The target was a DUF7793 domain-containing protein from Saprospira grandis, and the binder was a nanobody. The site lay along a helix and its neighbouring strand and loops.

Target sequence: MNLKELGQVGPTIYYLRKDGVIHTVTTDPQAIQLDLMIANFEFIKQLAIERKQALRMLTDFSGSQKMGKAERDFLKSEQMKTYAPYILGTALVTPNFLSRMIGNFVMSVSTNNHNVKLFGQEEQAVHWLLQLPSRIV

Starting nanobody: QVQLVESGGGLVQAGGSLRLSCAASRSNFIFKRMGWYRQAPGKQRELVADITISGRTNYADSVKGRFTIARDNAKNTAYLQMNSLKPEDTAVYYCNAVQFSRDDKDLWGQGTQVTVSS

This is the structural model for those sequences.
């Protein structure tokens, strides 16, 4: 793999693709916790500032993941709005594209503050991400 | 290498206030928890207060209502506002931060002296 590793936040490793998309891989799937969620958004913000551009995020979504009320409330919060300028969009890629559980998850994380979309194949996810207009930060 | 740098200690009269700051020397580290411990001569180091990245706080009973901890995630900085100081608050205060890493390693500052005179 010729991807550049940019860093790691807990179980999540951030890679830079040649096309400029940020690819995240989670090595130990687990329940989403608020502290870890915020840590990832802080890291994303730092990356965007260093790169002077809002990020195109590509995430492999292979595990069963749960969010509690605190996590869902955060995604709608004023604090989440402070991270939104740094993210153009997040594409979730999963082999189980038609799962109702995964669809419900995407609906819960896709808010006015965070543009999230589900894809069955990586190529389609990347295509969508690259169509998003750039934003200098 | 990242270092924690404390500031704000010193000598103050009982009833007074001090504000401690603790900043990471590099901005690209993400800490799951930051806080302060204190150690008086001849005593064990004890937790004073800590705060998670989501803002959850924990205080020692002896400082509740008098001390307030806060953090600025963007600056990797934590602040301890110490009000209504008592002579028994006299100690070296050590900043502590826990990284999001494979081992959740702790980092410690060098300590700053707080002396409360009666």
């Amino acid at each position: 793999m010729n991807l550049k590793e940019l860093g790691q936040v807990g179980p999540t490793i951030y890679y830079l693709r040649k096309d400029g998309v940020i690819h995240t891989v989670t090595t130990d799937p687990q329940a989403i916790q608020l502290d870890l969620m915020i840590a990832n958004f802080e890291f994303i913000k730092q990356l965007a500032i260093e790169r002077k551009q809002a990020l195109r995020m590509l995430t492999d979504f292979s595990g069963s993941q749960k969010m509690g009320k605190a996590e869902r409330d955060f995604l709608k919060s004023e604090q989440m709005k402070t991270y939104a300028p740094y993210i153009l969009g997040t594409a979730l890629v999963t082999p189980n594209f038609l799962s109702r559980m995964i669809g419900n998850f995407v609906m819960s994380v896709s808010t006015n503050n965070h543009n999230v979309k589900l894809f069955g194949q990586e190529e389609q996810a990347v295509h969508w991400l690259l169509q998003l207009p750039s934003r200098i930060v | 290498q990242v270092q924690l740098v404390e500031s704000g200690g010193g000598l103050v009269q009982a009833g007074g206030s001090l504000r401690l700051s603790c900043a990471a020397s590099r901005s690209n580290f993400i800490f799951k928890r930051m806080g302060w411990y204190r150690q008086a001569p001849g005593k064990q180091r004890e937790l004073v207060a800590d705060i998670t990245i989501s803002g959850r706080t924990n205080y020692a009973d002896s400082v509740k209502g008098r001390f307030t901890i806060a953090r600025d995630n963007a600056k990797n900085t934590a602040y301890l506002q110490m009000n209504s100081l008592k002579p028994e608050d006299t100690a070296v205060y050590y900043c502590n931060a826990v990284q999001f890493s494979r081992d959740d390693k702790d980092l410690w500052g060098q300590g700053t002296q707080v002396t409360v005179s009666s």

Numbering is sequential along each chain, not by an antibody scheme. All structures and outcomes here were computed, and no affinity was measured.

Initially, the nanobody's CDR1 met the target helix from A39 to Q46, CDR2 gathered around the target's D35, and CDR3 reached between the helix and strand residue V9. Each variant was made from the baseline, the best design so far, beginning with this one.

## Variant 1: N28L

N28L replaced a CDR1 asparagine that only grazed the target's Q46 and E50. Computationally, this variant bound better than the baseline, and it took its place. The leucine packed against the target's F43, Q46 and E50, probably covering nonpolar surface that the polar amide had left unused.

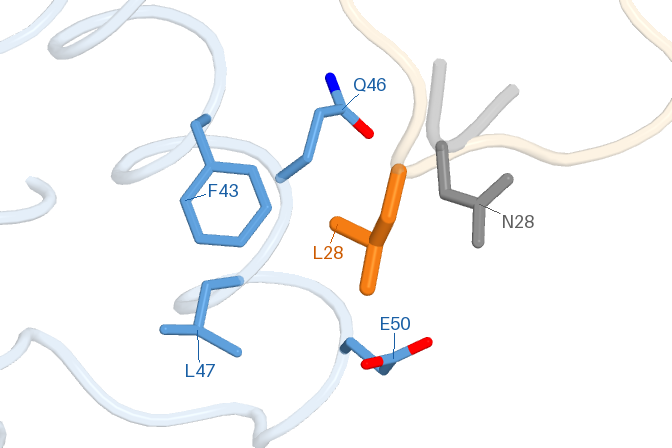
N28L beside target F43, Q46, L47 and E50, with the old side chain gray, the new one orange and target residues blue. Throughout, dashed lines are the polar contacts of just the one model drawn; some don't hold up in repeat predictions, and the text doesn't count them.

## Variant 2: I30K and F100V

In CDR1, I30 rested on the target's A39, E42 and F43; in CDR3, F100 lay against D35, L36 and A39. Following I30K and F100V, predicted binding was greatly reduced, and both were discarded. No reliable pose emerged. Putting a charge on a nonpolar patch or removing a well-packed ring could each explain that.

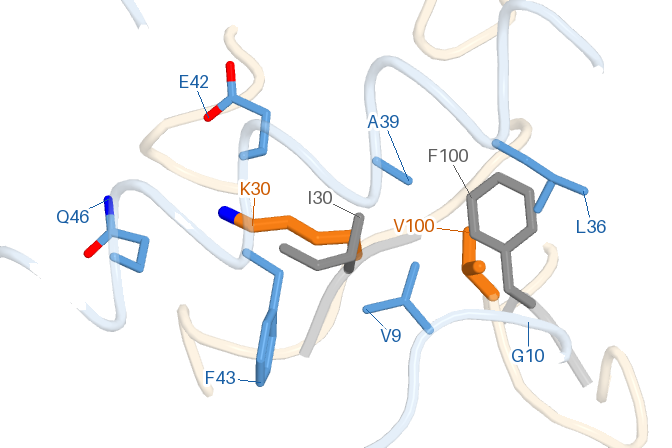
I30K and F100V with target V9, G10, L36, A39, E42, F43 and Q46.

## Variant 3: F100Y and S101T

F100Y added a hydroxyl to that same ring, while S101T changed a neighbour with no consistent target contact. The pair produced tighter predicted binding and became the baseline. Y100 packed on the target's V9, D35, L36 and A39, hydrogen-bonded to the backbone of D35 and L36, and paired backbone to backbone with G10. Nanobody L28 also gained a hydrogen bond to the target's Q46 through its own backbone. T101 stayed uninvolved, so tyrosine seemed the likelier contributor, though it was not tested alone.

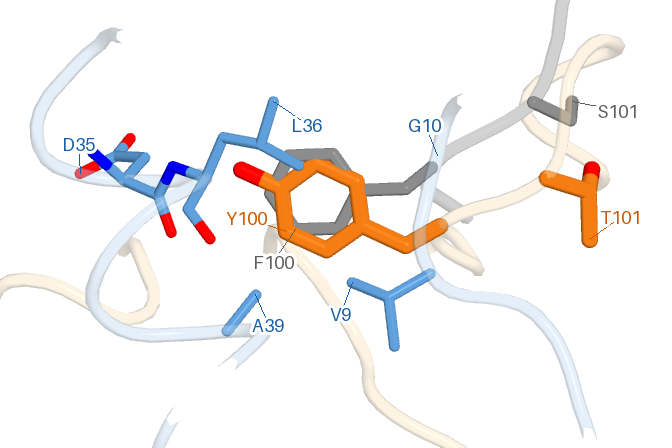
F100Y and S101T with target V9, G10, D35, L36 and A39.

## Variant 4: I30H and T52Y

I30H altered the residue seated on the target's A39, E42 and F43, and T52Y enlarged a CDR2 residue that just brushed D35. In the calculations this variant bound far worse and was dropped. It could not be placed confidently. Histidine may have been too polar for that seat, or tyrosine too bulky beside D35.

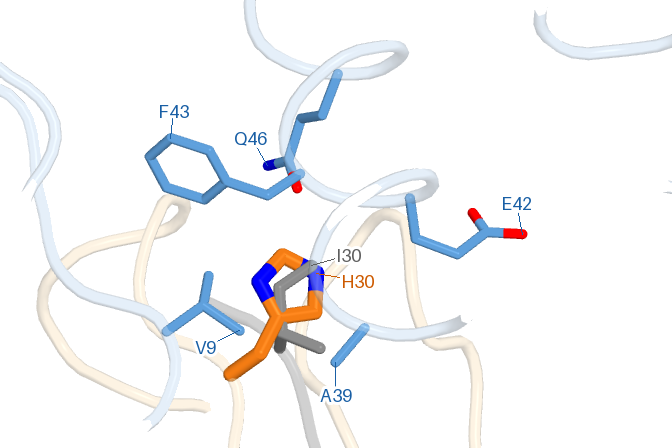
I30H with target V9, A39, E42, F43 and Q46.

## Variant 5: L28F and F29H

L28F and F29H changed adjacent CDR1 residues: the leucine covered the target's F43, Q46, L47 and E50, while the phenylalanine skimmed Q46. Predicted binding was reduced, and the baseline stood. F28 kept most of the packing but lost E50 and the backbone hydrogen bond to Q46, which nanobody S27 now made. H29 had no lasting contact. A rigid ring may have fitted less well than leucine, although the histidine could also have been responsible.

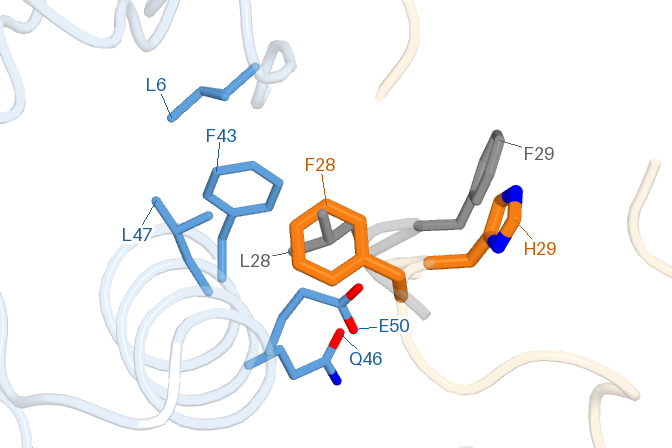
L28F and F29H with target L6, F43, Q46, L47 and E50.

## Variant 6: L28T and R56Y

L28T shortened the leucine on the target's F43 and L47, and R56Y replaced CDR2's salt-bridge partner for D35. Together they gave much looser predicted binding and were not kept. The pose was uncertain, but losing either nonpolar coverage or charge pairing was a plausible cause.

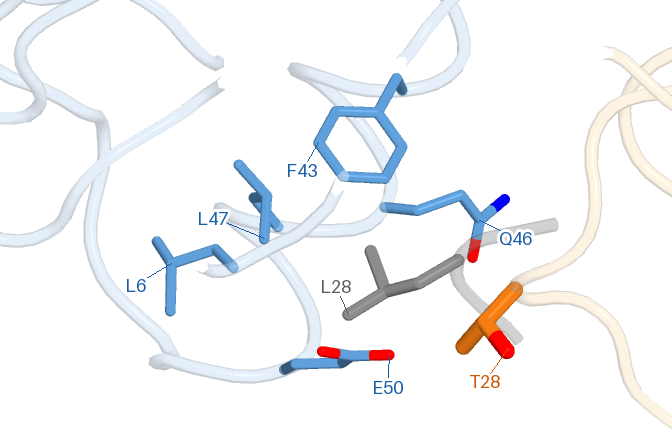
L28T with target L6, F43, Q46, L47 and E50.

## Variant 7: I30V

I30V trimmed one carbon from the side chain on the target's A39, E42 and F43. Computationally, it bound comparably to the baseline, which kept isoleucine. Valine touched the same residues, and nanobody F29 gained a backbone hydrogen bond to the target's Q46. A smaller branched hydrocarbon apparently sufficed.

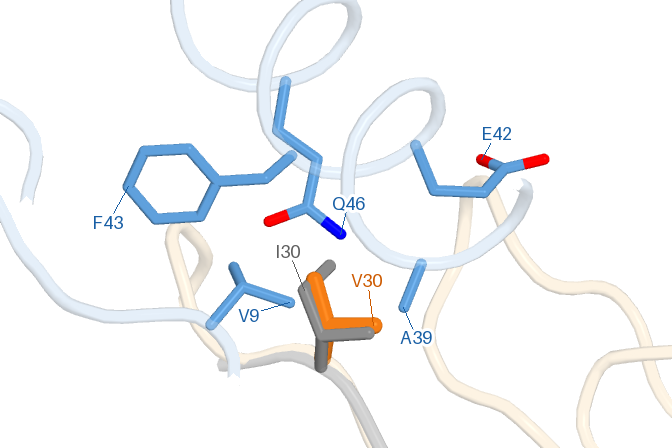
I30V with target V9, A39, E42, F43 and Q46.

## Variant 8: I53K and Y100K

CDR2's I53 packed on the target's D35, I38 and A39, and Y100 lay between V9 and the helix. Following I53K and Y100K, predicted binding fell sharply, and neither was retained. No convincing pose remained. Despite the acidic D35 nearby, both sites offered largely nonpolar contacts, where lysine would probably be costly to bury.

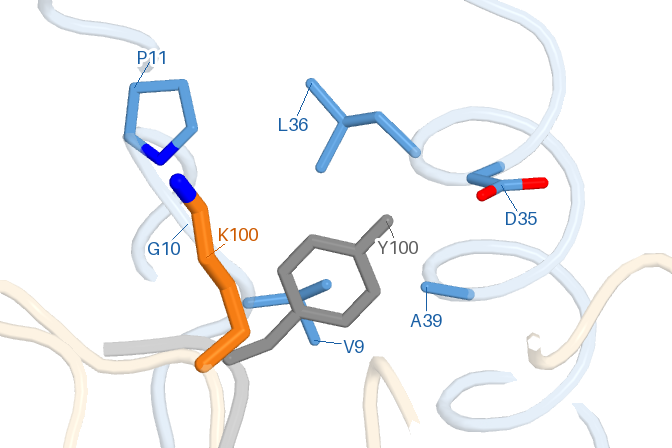
Y100K, laid onto the earlier design's pose, with target V9, G10, P11, D35, L36 and A39.

## Variant 9: F29L and S54Y

F29L changed a marginal contact with the target's Q46, while S54Y replaced a CDR2 serine that touched L34 and hydrogen-bonded to D35. The pair produced far looser predicted binding and was set aside. With no trustworthy pose, I suspected that tyrosine crowded the serine's place, but F29L could not be excluded.

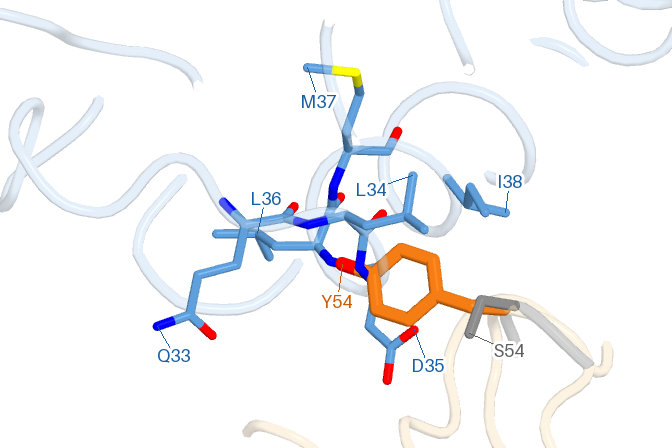
S54Y, laid onto the earlier design's pose, with target Q33, L34, D35, L36, M37 and I38.

## Variant 10: L28N and R102L

L28N restored asparagine over the target's F43 and L47, and R102L replaced a CDR3 arginine that lightly touched Q8, G10, I13 and T27. This variant was computed to bind much worse and was abandoned. It had no dependable pose. Losing leucine probably hurt, but the starting design had docked with asparagine, so R102L may have contributed too.

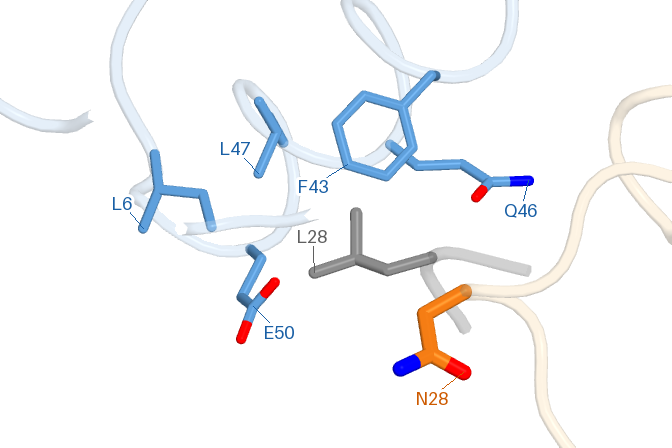
L28N with target L6, F43, Q46, L47 and E50.

## Variant 11: T52S and Y100N

T52S trimmed a slight contact with the target's D35, and Y100N removed the ring against V9, L36 and A39. Predicted binding was greatly reduced, leaving the baseline in place. The complex was poorly defined. Asparagine could offer hydrogen bonds but little of the ring's packing, making it the likelier cause.

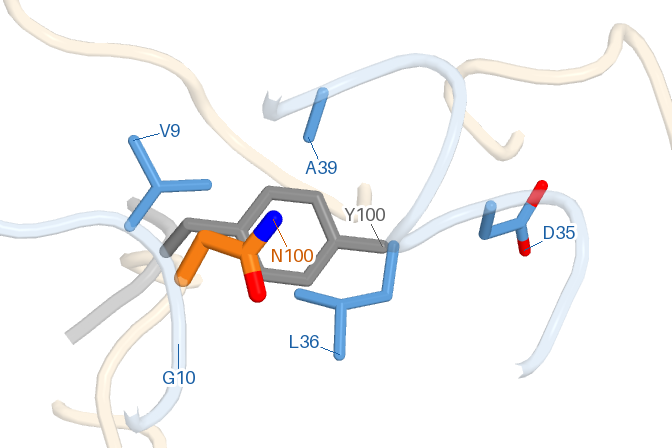
Y100N with target V9, G10, D35, L36 and A39.

## Variant 12: L28Y and I53G

L28Y put a phenol where leucine met the target's F43 and L47, while I53G removed the side chain on D35, I38 and A39. They gave much weaker predicted binding and were discarded. No pose was credible. Glycine would have forfeited packing and loosened CDR2, and tyrosine may have fitted poorly.

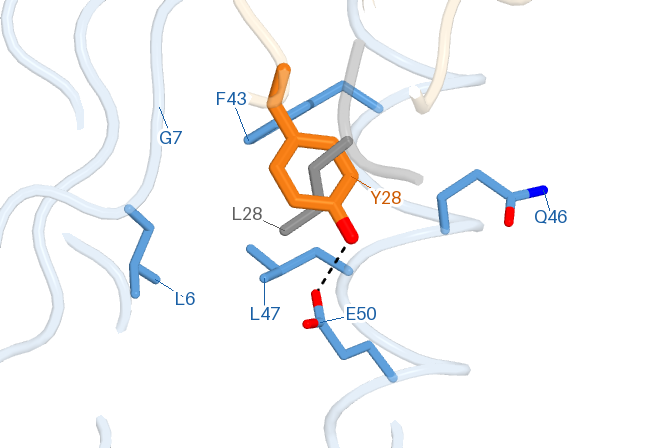
L28Y with target L6, G7, F43, Q46, L47 and E50.

## Variant 13: T52A

T52A removed the hydroxyl from a residue at the edge of the target's D35. Computationally, it bound about as well as the baseline and was not adopted. Alanine still grazed D35, while nanobody Y100 lost its hydrogen bond to that residue's backbone. Neither that bond nor the threonine hydroxyl appeared essential.

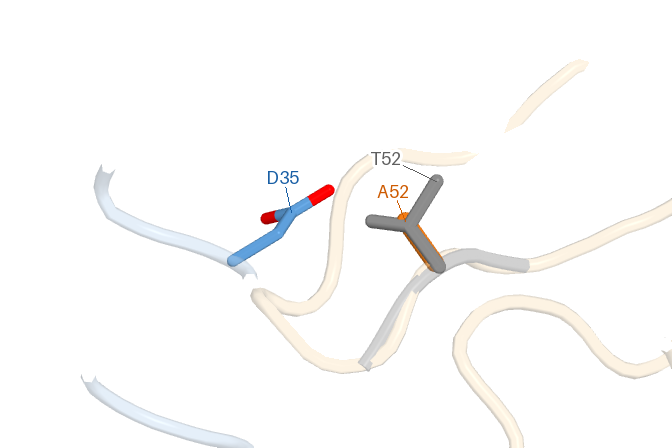
T52A with target D35.

## Variant 14: Y100R and R102L

Y100R replaced the ring on the target's V9, L36 and A39, and R102L changed the light contact around Q8 and T27. Predicted binding dropped steeply, and the baseline stayed. No pose could be trusted. Arginine probably suited the ring's nonpolar surroundings poorly, though R102L again confounded the comparison.

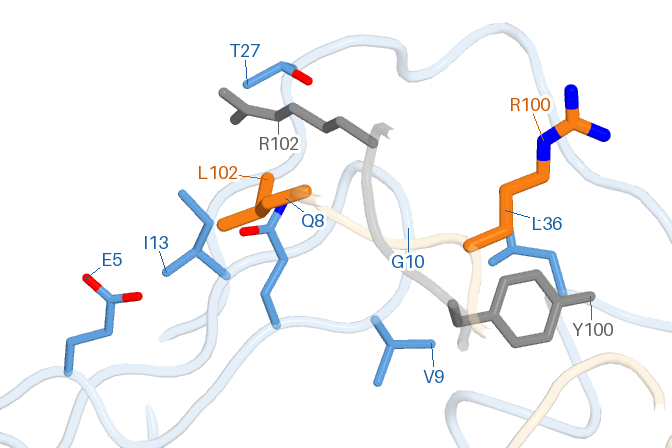
Y100R and R102L, laid onto the earlier design's pose, with target E5, Q8, V9, G10, I13, T27 and L36.

## Variant 15: F29V and D106E

F29V shrank the residue skimming the target's Q46, while D106E lengthened a CDR3 residue with no regular target contact. The pair produced tighter predicted binding and became the baseline. V29's backbone hydrogen-bonded to the target's Q46 and nanobody S27 bonded to E50, although Y100 lost its bond to the D35 backbone. E106 remained uninvolved. CDR1 may have settled better against the helix, but neither substitution was isolated.

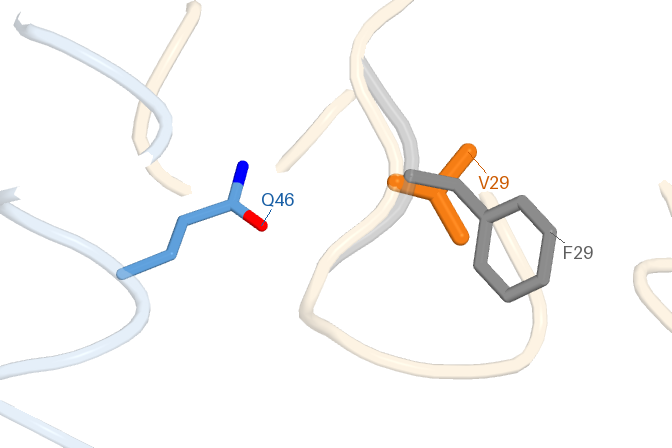
F29V with target Q46.

## Variant 16: T52S and V98I

T52S revisited the faint contact with the target's D35, and V98I enlarged a CDR3 residue without a persistent target contact. The variant was computed to bind comparably and was not carried forward. S52 still brushed D35 and I98 found no steady partner, consistent with both being peripheral.

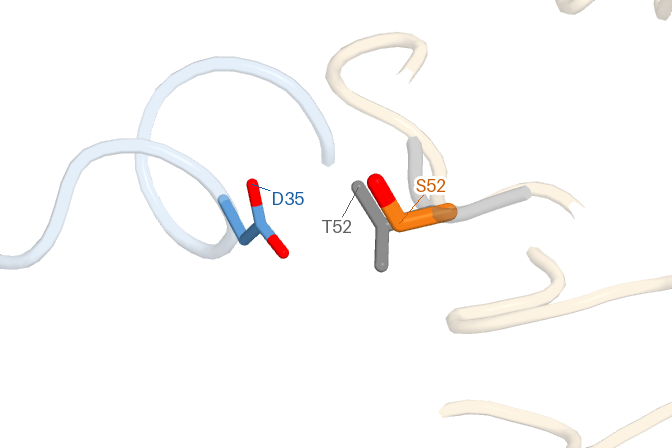
T52S with target D35.

## Variant 17: T52S

T52S was then made alone, beside the target's D35. Predicted binding was essentially unaltered, and threonine stayed. Serine kept the same slight contact. This tolerance pointed further to Y100N as the problem in variant 11, albeit on a different baseline.

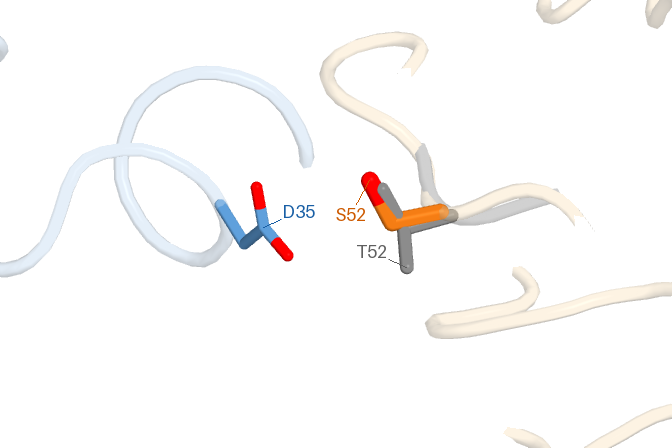
T52S with target D35.

## What the target wants

The best design was variant 15, carrying N28L, F29V, F100Y, S101T and D106E. It was predicted to bind far better than the starting nanobody, with a moderately confident interface.

Final nanobody: QVQLVESGGGLVQAGGSLRLSCAASRSLVIFKRMGWYRQAPGKQRELVADITISGRTNYADSVKGRFTIARDNAKNTAYLQMNSLKPEDTAVYYCNAVQYTRDDKELWGQGTQVTVSS

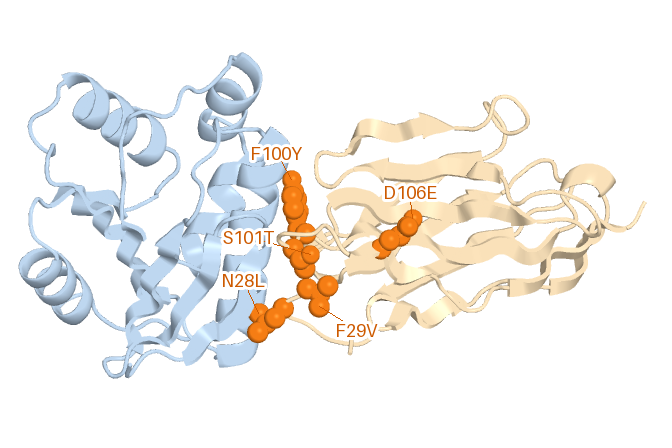
The final complex, with the target pale blue, the nanobody pale orange and side chains differing from the start as orange spheres.

The predictions favored nonpolar side chains along the target helix: leucine at nanobody position 28 over F43 and L47, isoleucine or valine at 30 over A39 and F43, isoleucine at 53 against I38, and an aromatic ring, probably best tyrosine, at 100 against L36 and A39.

Polar contacts flanked this packing. Nanobody S54 and R56 held the target's D35, the backbone of L28 and V29 engaged Q46, and S27 reached E50. Framework residues N73 and A74 rested on the target's E42 and K45. Position 52 accepted threonine, serine or alanine.

The predictions disfavored charged or small polar residues at the packing positions, stripping position 53 or 100 of its bulk, tyrosine at 52, 54 or 56, and leucine at 102. Those warnings came from paired substitutions, so the individual blame remained an inference.